# Substitutions in an antibody Fv directed at MKP1

The target was the tyrosine-protein phosphatase domain of *Arabidopsis thaliana* MKP1.

Target (residues cited without a prefix): ECSKVADHIYVGGDAVAKDKSILKNNGITHILNCVGFICPEYFKSDFCYRSLWLQDSPSEDITSILYDVFDYFEDVREQSGRIFVHCCQGVSRSTSLVIAYLMWREGQSFDDAFQYVKSARGIADPNMGFACQLLQCQKRVHA

Starting Fv (chains H: and L:, each numbered sequentially): VH: QVQLVQSGAEVKKPGSSVKVSCKASGGTSTSEAIHWVRQAPGQGLEWIGRIRPFNGKTNYNQKFKGRATITADKSTSTAYMELSSLRSEDTAVYYCARRYIKEDDLTDYWGQGTLVTVSS VL: QIQLTQSPSSLSASVGDRVTITCSASSSSRSLYWYQQKPGKAPKAWIYYISNLQSGVPSRFSGSGSGTDYTLTISSLQPEDFATYYCQQGYSYLATFGGGTKVEIK

Co-folded model of the target and the binder:
């Protein structure tokens, strides 16, 4: 499934990432591929890609890349684009980045941003390490 | 209400540098990019570049790369644009601008402008 | 790089006239804006996302786009509409302005 989880942000898994018609029907212009070591950039001529290499592991550090990810989301928003953020199943890695963005952009607590994303995409479930990291960085991104 | 207040007019000699400031007040968000645009007398608008204060990242019009430097001080809500190796054709009014976008709603704020005159 | 060609560069018209200004872009985008600028003043956002009027802009103004061609139309020109109008495309990386159209009242 391709879920609209925020103003210009869509989330899904590899099945959606492989489906050009779903991406086009949702008006996708940009793709953030969280799993570049597993999933290729399927439609380079149709979409603008950026790839990250995130493992779905509690020990993976997502905090260090957050402001670079926010910068990319802002580039897309300012261009009136729509960004599709994916990992393998659209459960942990991709949803964690979107939750972080909502915390920063909207001033939401981790809990509120998580509920917002989960209401749009019921399978959203950051791993414990990601959740812990986002809770710990809440003060910094709210600054 | 959001206001962008710029530093005062300057007269400079060729070869020197100028640094124009832009202080934001009245807004709650510091995440929106700050853009710099100039307008030479009797001419159109020309984009110089922009900065995102939250991470300090900049983008420049290729014409100004190497001469323009845009910085921001988040603690004072102030952005700066410095232009070096000034020439007479750099005489212009320099504006800062900020665009707030939410959903499909958009609001644009511009500073009052800063006249920079380059003459020998 | 986005290229914007704005025409005409200037025009003179009478109060009550219908005025049309065009902007031709090298690529199509919703990120197309119009600005109004009066002498000695900073530009004001006038139309955003091709056709949306900024708050306070009179309803005699409209914007439209077809392919890469965009227009700003004033249905019945008023004396206070004397200004230069700029189209603008892009924002983050390659913000580009058209050359401007100066509207003079006869």
């Amino acid at each position: 499934e391709c879920s609209k989880v925020a103003d210009h942000i869509y989330v899904g898994g590899d099945a959606v990432a492989k489906d050009k018609s779903i991406l086009k029907n949702n008006g996708i212009t940009h793709i953030l591929n969280c799993v570049g070591f597993i999933c290729p950039e399927y439609f380079k001529s149709d979409f603008c890609y950026r790839s990250l290499w995130l493992q779905d592991s509690p020990s993976e550090d997502i905090t260090s890349i957050l402001y670079d990810v926010f910068d990319y989301f802002e580039d897309v928003r300012e261009q009136s684009g729509r960004i599709f953020v994916h990992c393998c199943q659209g459960v942990s890695r991709s949803t964690s980045l979107v939750i972080a963005y909502l915390m920063w952009r909207e001033g939401q607590s981790f809990d509120d941003a998580f509920q917002y994303v989960k209401s749009a995409r019921g399978i959203a479930d950051p791993n414990m390490g990601f959740a812990c990291q986002l809770l710990q960085c809440q003060k910094r991104v709210h600054a | 209400q959001v206001q962008l207040v710029q530093s005062g007019a300057e007269v400079k000699k060729p070869g020197s540098s100028v640094k124009v400031s832009c202080k934001a007040s009245g807004g709650t968000s510091t995440s929106e990019a700050i853009h710099w645009v100039r307008q030479a007398p009797g001419q159109g608008l020309e984009w110089i570049g922009r900065i995102r204060p939250f991470n300090g990242k900049t983008n420049y019009n290729q014409k100004f790369k190497g001469r323009a430097t845009i910085t921001a001080d988040k603690s004072t809500s102030t952005a700066y644009m410095e232009l070096s190796s000034l020439r007479s054709e750099d005489t212009a009014v320099y504006y800062c601008a900020r665009r707030y976008i939410k959903e499909d709603d958009l609001t644009d704020y511009w500073g009052q402008g800063t006249l920079v005159t380059v003459s020998s | 790089q986005i290229q914007l060609t704005q025409s005409p560069s200037s025009l003179s018209a009478s109060v009550g006239d219908r005025v049309t200004i065009t902007c031709s872009a090298s690529s199509s985008s919703r990120s197309l804006y119009w600005y109004q600028q009066k002498p000695g003043k900073a530009p004001k956002a006038w139309i955003y996302y091709i056709s949306n009027l900024q708050s306070g802009v009179p309803s005699r103004f409209s914007g439209s786009g077809s392919g890469t061609d965009y227009t700003l139309t004033i249905s019945s020109l008023q004396p206070e509409d004397f200004a230069t109008y700029y189209c603008q495309q892009g924002y983050s990386y390659l913000a580009t302005f058209g050359g401007g159209t100066k509207v003079e009242i006869k």

All structures and binding outcomes described here were computed, not measured.

## 1. H:p.Glu32Tyr and L:p.Gly90Phe

The predicted affinity conferred by these substitutions roughly equalled that of the starting Fv, which remained the incumbent. H:Glu32 had formed salt bridges with Arg77 and Arg105 but lay near the like-charged Glu74 and Glu78. Neutral tyrosine instead packed against Arg105 and hydrogen-bonded to its backbone, while L:Phe90 reached Glu78. The pose shifted and H:Phe54 left Tyr67 and Phe70, perhaps offsetting these gains.

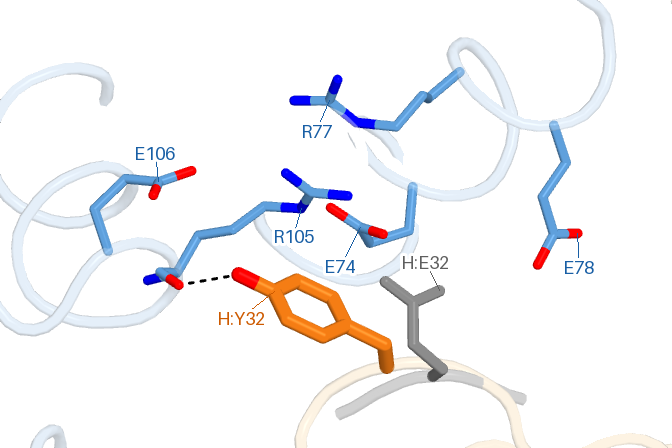
H:p.Glu32Tyr is shown with Glu74, Arg77, Glu78 and Arg105 (old side chain gray, new orange, target blue). Here and below, any dashes link polar atoms that lie close in one sampled model; a bond that most other predictions lack is treated as absent in the text.

## 2. H:p.Glu32Gln, H:p.Arg52Asn and H:p.Asn55Lys

These substitutions lowered predicted affinity sharply and left no reliable pose. In CDR-H2, H:Arg52 had paired with the helical Asp71, Asp75 and Glu78, and H:Asn55 had hydrogen-bonded to Asp71. Removing a cation from this acidic patch was a plausible cause, although it was not tested alone.

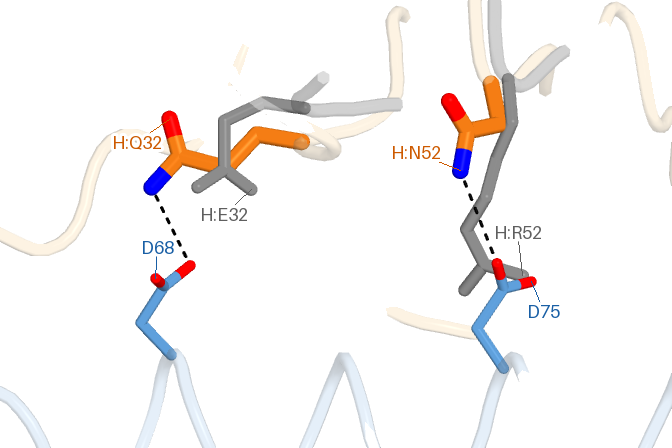
H:p.Arg52Asn and H:p.Glu32Gln are shown with Asp68 and Asp75, the old binder superposed on the new pose.

## 3. H:p.Ser31Val, H:p.Glu32Tyr and H:p.Asn55Ser

Modelled binding after these substitutions was stronger, and the design became the incumbent. In CDR-H1, H:Val31 exchanged serine's hydrogen bond to Arg105 for packing against both Trp104 and Arg105. H:Tyr32 made no persistent contact but removed a charge near Glu74 and Glu78. H:Ser55 preserved the bond to Asp71, and H:Lys57 gained a salt bridge to Asp75. Added nonpolar contact and reduced repulsion may both have contributed.

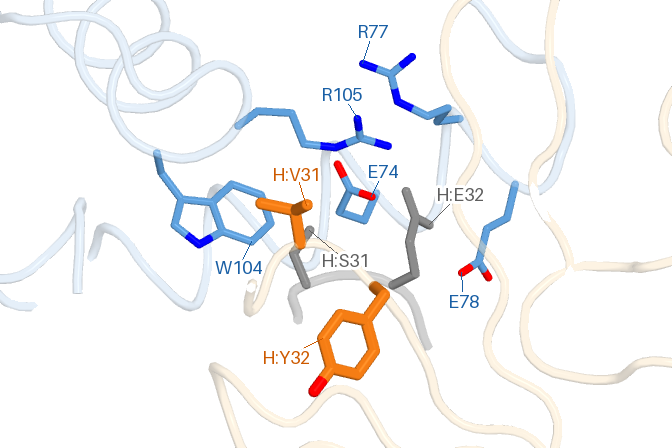
H:p.Ser31Val and H:p.Glu32Tyr are shown with Glu74, Glu78, Trp104 and Arg105.

## 4. H:p.Arg52Glu, H:p.Lys57Asn and H:p.Glu103Tyr

For this combination, predicted binding became far worse, and the Fv could not be placed with confidence. Both H:Arg52 and H:Lys57 had engaged the acidic helix, so reversing one charge and removing the other probably spoiled that complementarity. The effect of replacing H:Glu103, beside Asp7, could not be separated.

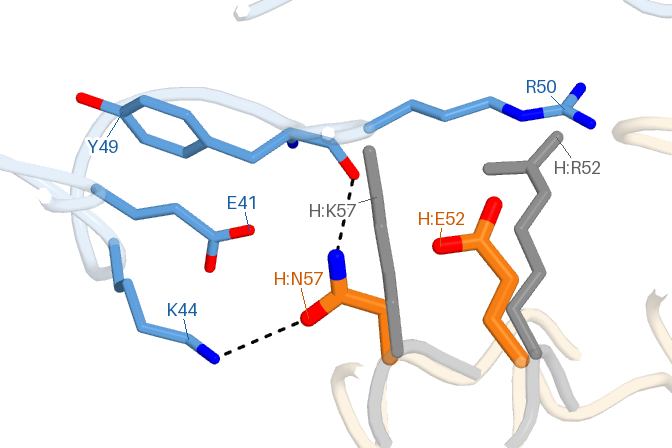
H:p.Arg52Glu and H:p.Lys57Asn are shown in superposition with target Glu41, Lys44, Tyr49 and Arg50.

## 5. H:p.Thr107Ser and L:p.Gly90Phe

With this pair, predicted affinity rose, and both substitutions were carried forward. In CDR-L3, glycine had only grazed Glu78, whereas the phenyl ring packed against it. L:Tyr33 gained a hydrogen bond to the Glu78 backbone, although H:Arg52 lost its bridge to Asp75. Neither residue at H:107 steadily touched the target. The ring was thus the likelier contributor, though it had brought no net gain in design 1.

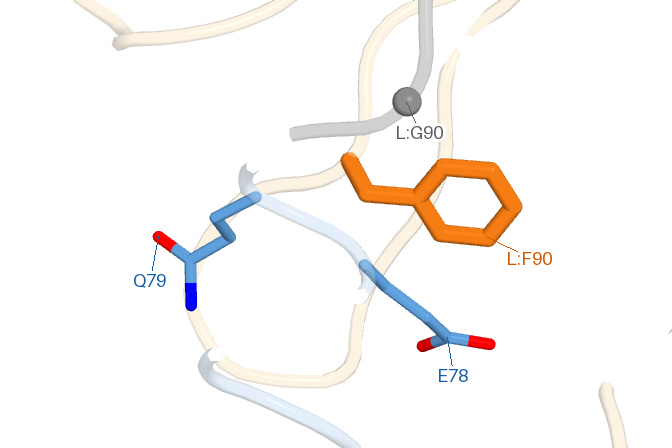
L:p.Gly90Phe is shown with Glu78 and Gln79.

## 6. H:p.Tyr100Glu, H:p.Asp105Ser and L:p.Arg30Asn

Computed binding for this design was down steeply. H:Tyr100 in CDR-H3 had rested against Arg105, and glutamate formed no lasting contact despite its complementary charge. L:Arg30 had lain against Thr29, whereas asparagine merely brushed Ser80. H:105 made no stable contact before or after, and the contacts did not establish which substitution was responsible.

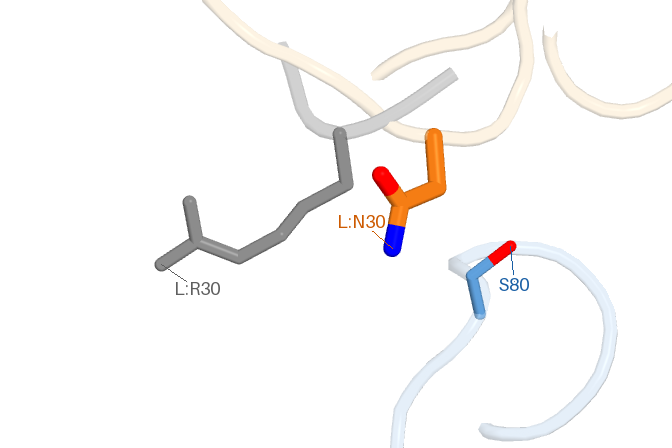
L:p.Arg30Asn is shown in superposition with Ser80.

## 7. L:p.Arg30Val, L:p.Phe90Arg and L:p.Tyr91Gln

The predicted affinity conferred by these substitutions trailed the incumbent's by a wide margin, and no dependable pose emerged. The replaced residues had touched Thr29, Glu78 and, lightly, Gln79, respectively. Losing adjacent aromatic rings may have disturbed the shape of CDR-L3 more than an arginine near Glu78 could compensate for.

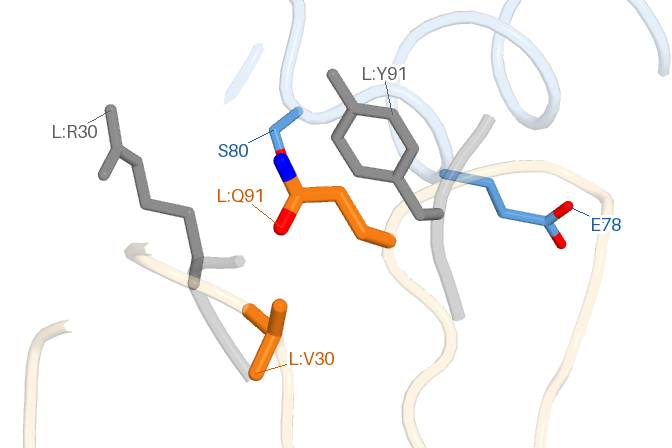
L:p.Arg30Val and L:p.Tyr91Gln are shown in superposition with Glu78 and Ser80.

## 8. H:p.Phe54Leu, H:p.Lys57Tyr and H:p.Ile101Gln

This combination greatly lowered modelled affinity and left the pose uncertain. H:Phe54 had sat among Tyr67, Phe70 and Trp104, H:Lys57 had paired with Asp68, and H:Ile101 had covered Arg77 and Glu78. Nonpolar packing and charge pairing probably suffered together.

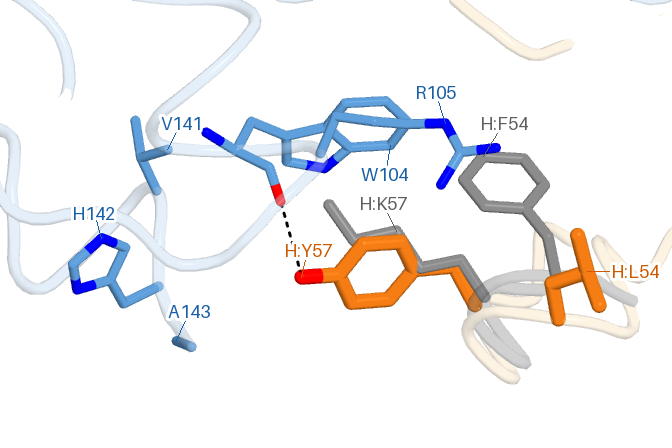
H:p.Lys57Tyr and H:p.Phe54Leu are shown in superposition with Trp104, Arg105 and Val141.

## 9. L:p.Leu32Met, L:p.Asn52Arg and L:p.Gln54Leu

Predicted binding after these substitutions was slightly stronger, making this design the incumbent. None of these CDR-L1 and CDR-L2 positions contacted the target consistently, before or after. L:Tyr93 gained packing against Tyr72, possibly through an indirect adjustment, but the contacts offered no direct explanation.

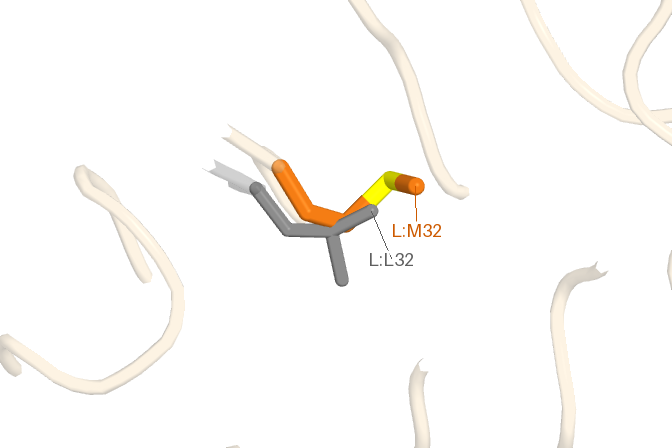
L:p.Leu32Met is shown with no target residue near enough to draw.

## 10. L:p.Ser31Leu and L:p.Tyr93Ala

As for this pair, modelled binding worsened. L:Tyr93 had spread over Asp71, Tyr72 and Asp75 and hydrogen-bonded to target Arg50, and alanine retained none of these contacts. Because L:Leu31 met Gln79 as serine had, loss of the tyrosine was the more probable cause.

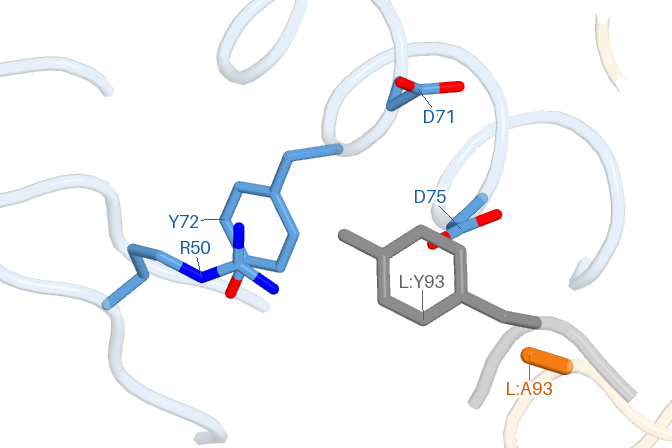
L:p.Tyr93Ala is shown with target Arg50, Asp71, Tyr72 and Asp75.

## 11. H:p.Arg52Asp, H:p.Phe54Ile and L:p.Arg30His

With these substitutions, predicted affinity fell drastically, and no pose was well defined. Aspartate put a negative charge where H:Arg52 had bridged Asp71 and Glu78, while isoleucine removed the ring facing Tyr67, Phe70, Trp104 and Val141. As in designs 2 and 4, a large decline accompanied replacement of H:Arg52, suggesting that its charge mattered.

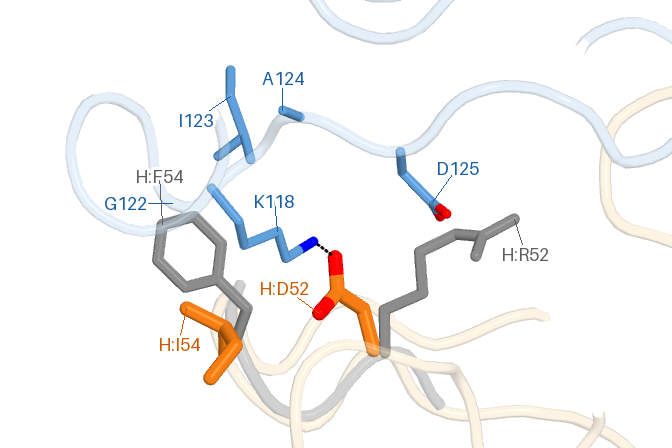
H:p.Arg52Asp and H:p.Phe54Ile are shown in superposition with Lys118, Ile123 and Asp125.

## 12. H:p.Val31Ser, H:p.Ser55Asn and L:p.Phe90Tyr

The prediction for this design was that binding was down. Reverting H:31 to serine lost the packing against Arg105, although H:Asn55 regained its bond to Asp71. L:Tyr90 reached Asp75 as well as Glu78, which exchanged its bridges with H:Arg50 and H:Arg52 for one with H:Arg99. Either the lost valine or the rearranged charges could have been responsible.

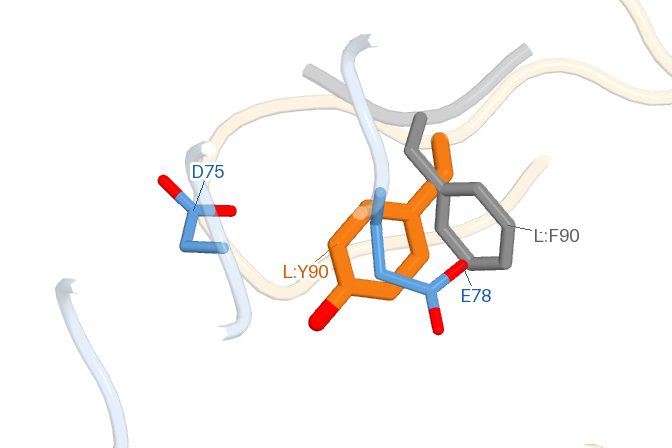
L:p.Phe90Tyr is shown with Asp75 and Glu78.

## 13. H:p.Lys57Tyr and H:p.Tyr100Glu

The computed affinity conferred by this pair trailed that of the incumbent. H:Tyr57 lay against target Arg50 but could not reproduce lysine's salt bridge to Asp71, and H:Glu100 again failed to engage Arg105. The pose shifted, separating H:Phe54 from Phe70. The lysine may therefore have helped to position CDR-H2.

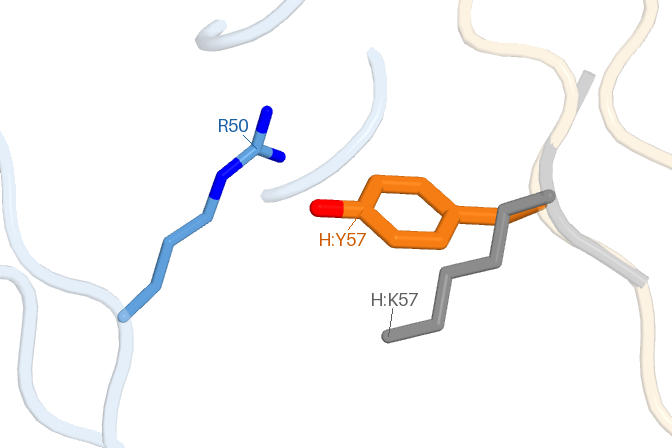
H:p.Lys57Tyr is shown in superposition with target Arg50.

## 14. L:p.Tyr49Asp, L:p.Ser92Asn and L:p.Tyr93Phe

These substitutions lowered predicted affinity. L:Tyr49 in CDR-L2 had bonded to the Arg77 backbone and packed against Arg77 and Ser80, whereas the shorter aspartate scarcely reached Ser80. L:Phe93 kept contact with Tyr72 and Asp75 but, lacking a hydroxyl, lost the bond to target Arg50. New backbone bonds from L:Asn92 and L:Phe93 to Gln79 apparently did not compensate.

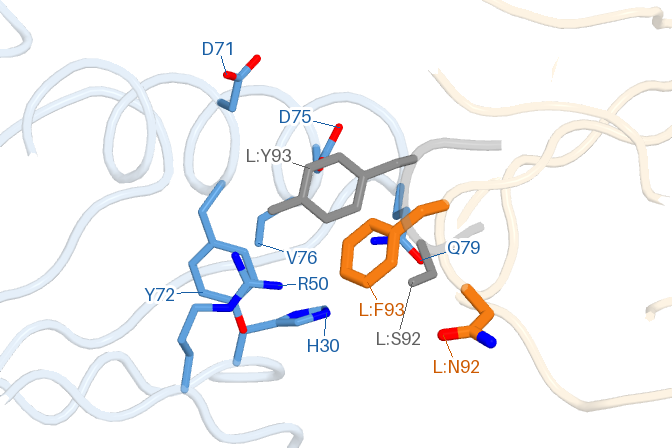
L:p.Tyr93Phe and L:p.Ser92Asn are shown with target Arg50, Tyr72, Asp75 and Gln79.

## 15. H:p.Phe54Ser and L:p.Phe90Gln

Modelled binding after this pair was probably weaker. H:Ser54 still touched Tyr67 and Trp104 but no longer reached Phe70 or Val141. L:Gln90 hydrogen-bonded to Asp75 and Glu78, while H:Arg50 switched from Glu78 to Asp71. The new polar contacts may not have repaid the lost hydrophobic packing.

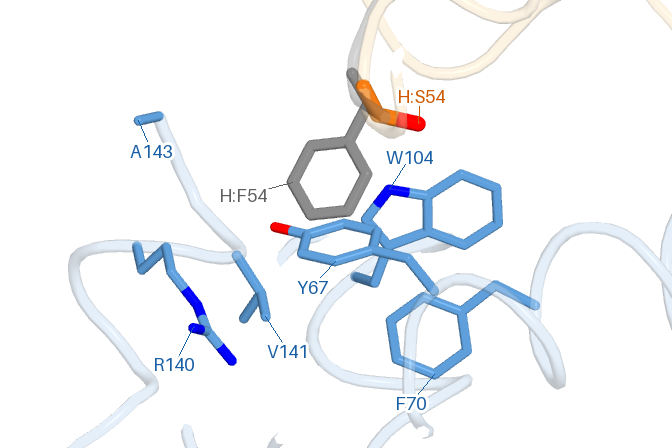
H:p.Phe54Ser is shown with Tyr67, Phe70, Trp104 and Val141.

## 16. H:p.Tyr100Glu, L:p.Arg30Asn and L:p.Ser92Asn

In this case, predicted binding stayed about where it was, and the incumbent was retained. H:Glu100 gave up Arg105, but H:Tyr32 gained a hydrogen bond to it. The L:Asn30 backbone bonded to Ser80, and L:92 remained peripheral. The first two substitutions were thus tolerated here, so the decline in design 6 may have reflected H:p.Asp105Ser or the different light-chain background.

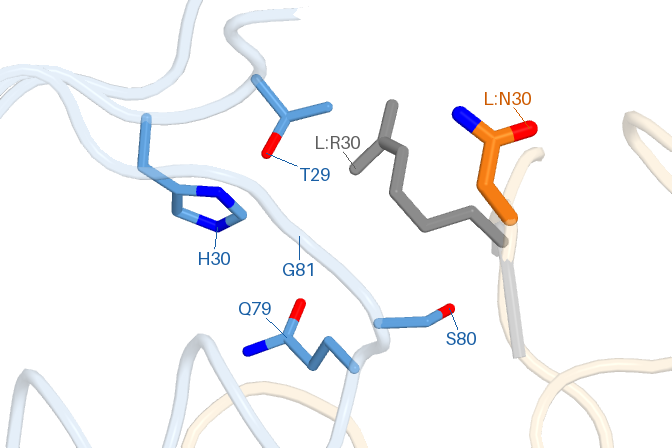
L:p.Arg30Asn is shown with Thr29, Gln79 and Ser80.

## The resulting interface

Design 9, which accumulated the substitutions of designs 3, 5 and 9, was the best overall and was predicted to bind far better than the starting Fv.

Final Fv: VH: QVQLVQSGAEVKKPGSSVKVSCKASGGTSTVYAIHWVRQAPGQGLEWIGRIRPFSGKTNYNQKFKGRATITADKSTSTAYMELSSLRSEDTAVYYCARRYIKEDDLSDYWGQGTLVTVSS VL: QIQLTQSPSSLSASVGDRVTITCSASSSSRSMYWYQQKPGKAPKAWIYYISRLLSGVPSRFSGSGSGTDYTLTISSLQPEDFATYYCQQFYSYLATFGGGTKVEIK

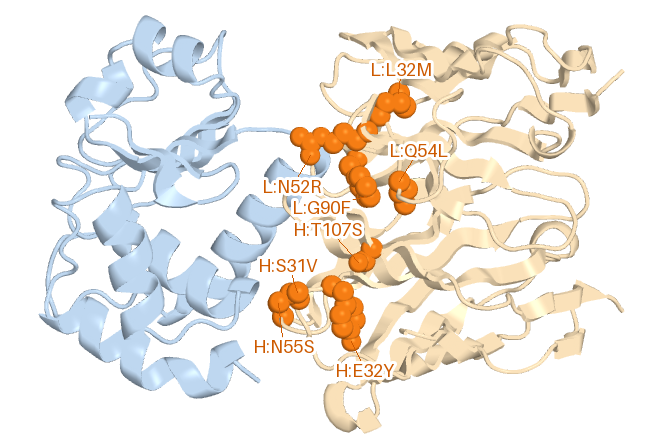
The final complex is shown with the target pale blue, the binder pale orange and the substituted side chains as orange spheres.

Because substitutions were always combined, preferences at single positions remained inferences. The predictions favored cations at H:50, H:52 and H:57, facing the acidic helix from Asp71 to Glu78. They also favored phenylalanine at H:54 among Tyr67, Phe70, Trp104 and Val141, with aliphatic side chains at H:31 against Trp104 and Arg105 and at H:101 against Arg77 and Glu78. In the light chain, they favored phenylalanine at L:90 over polar alternatives, and tyrosines at L:49 and L:93, which both packed and hydrogen-bonded. The combinations they disfavored included those that neutralized or reversed the CDR-H2 charges or traded these rings for smaller or more polar side chains.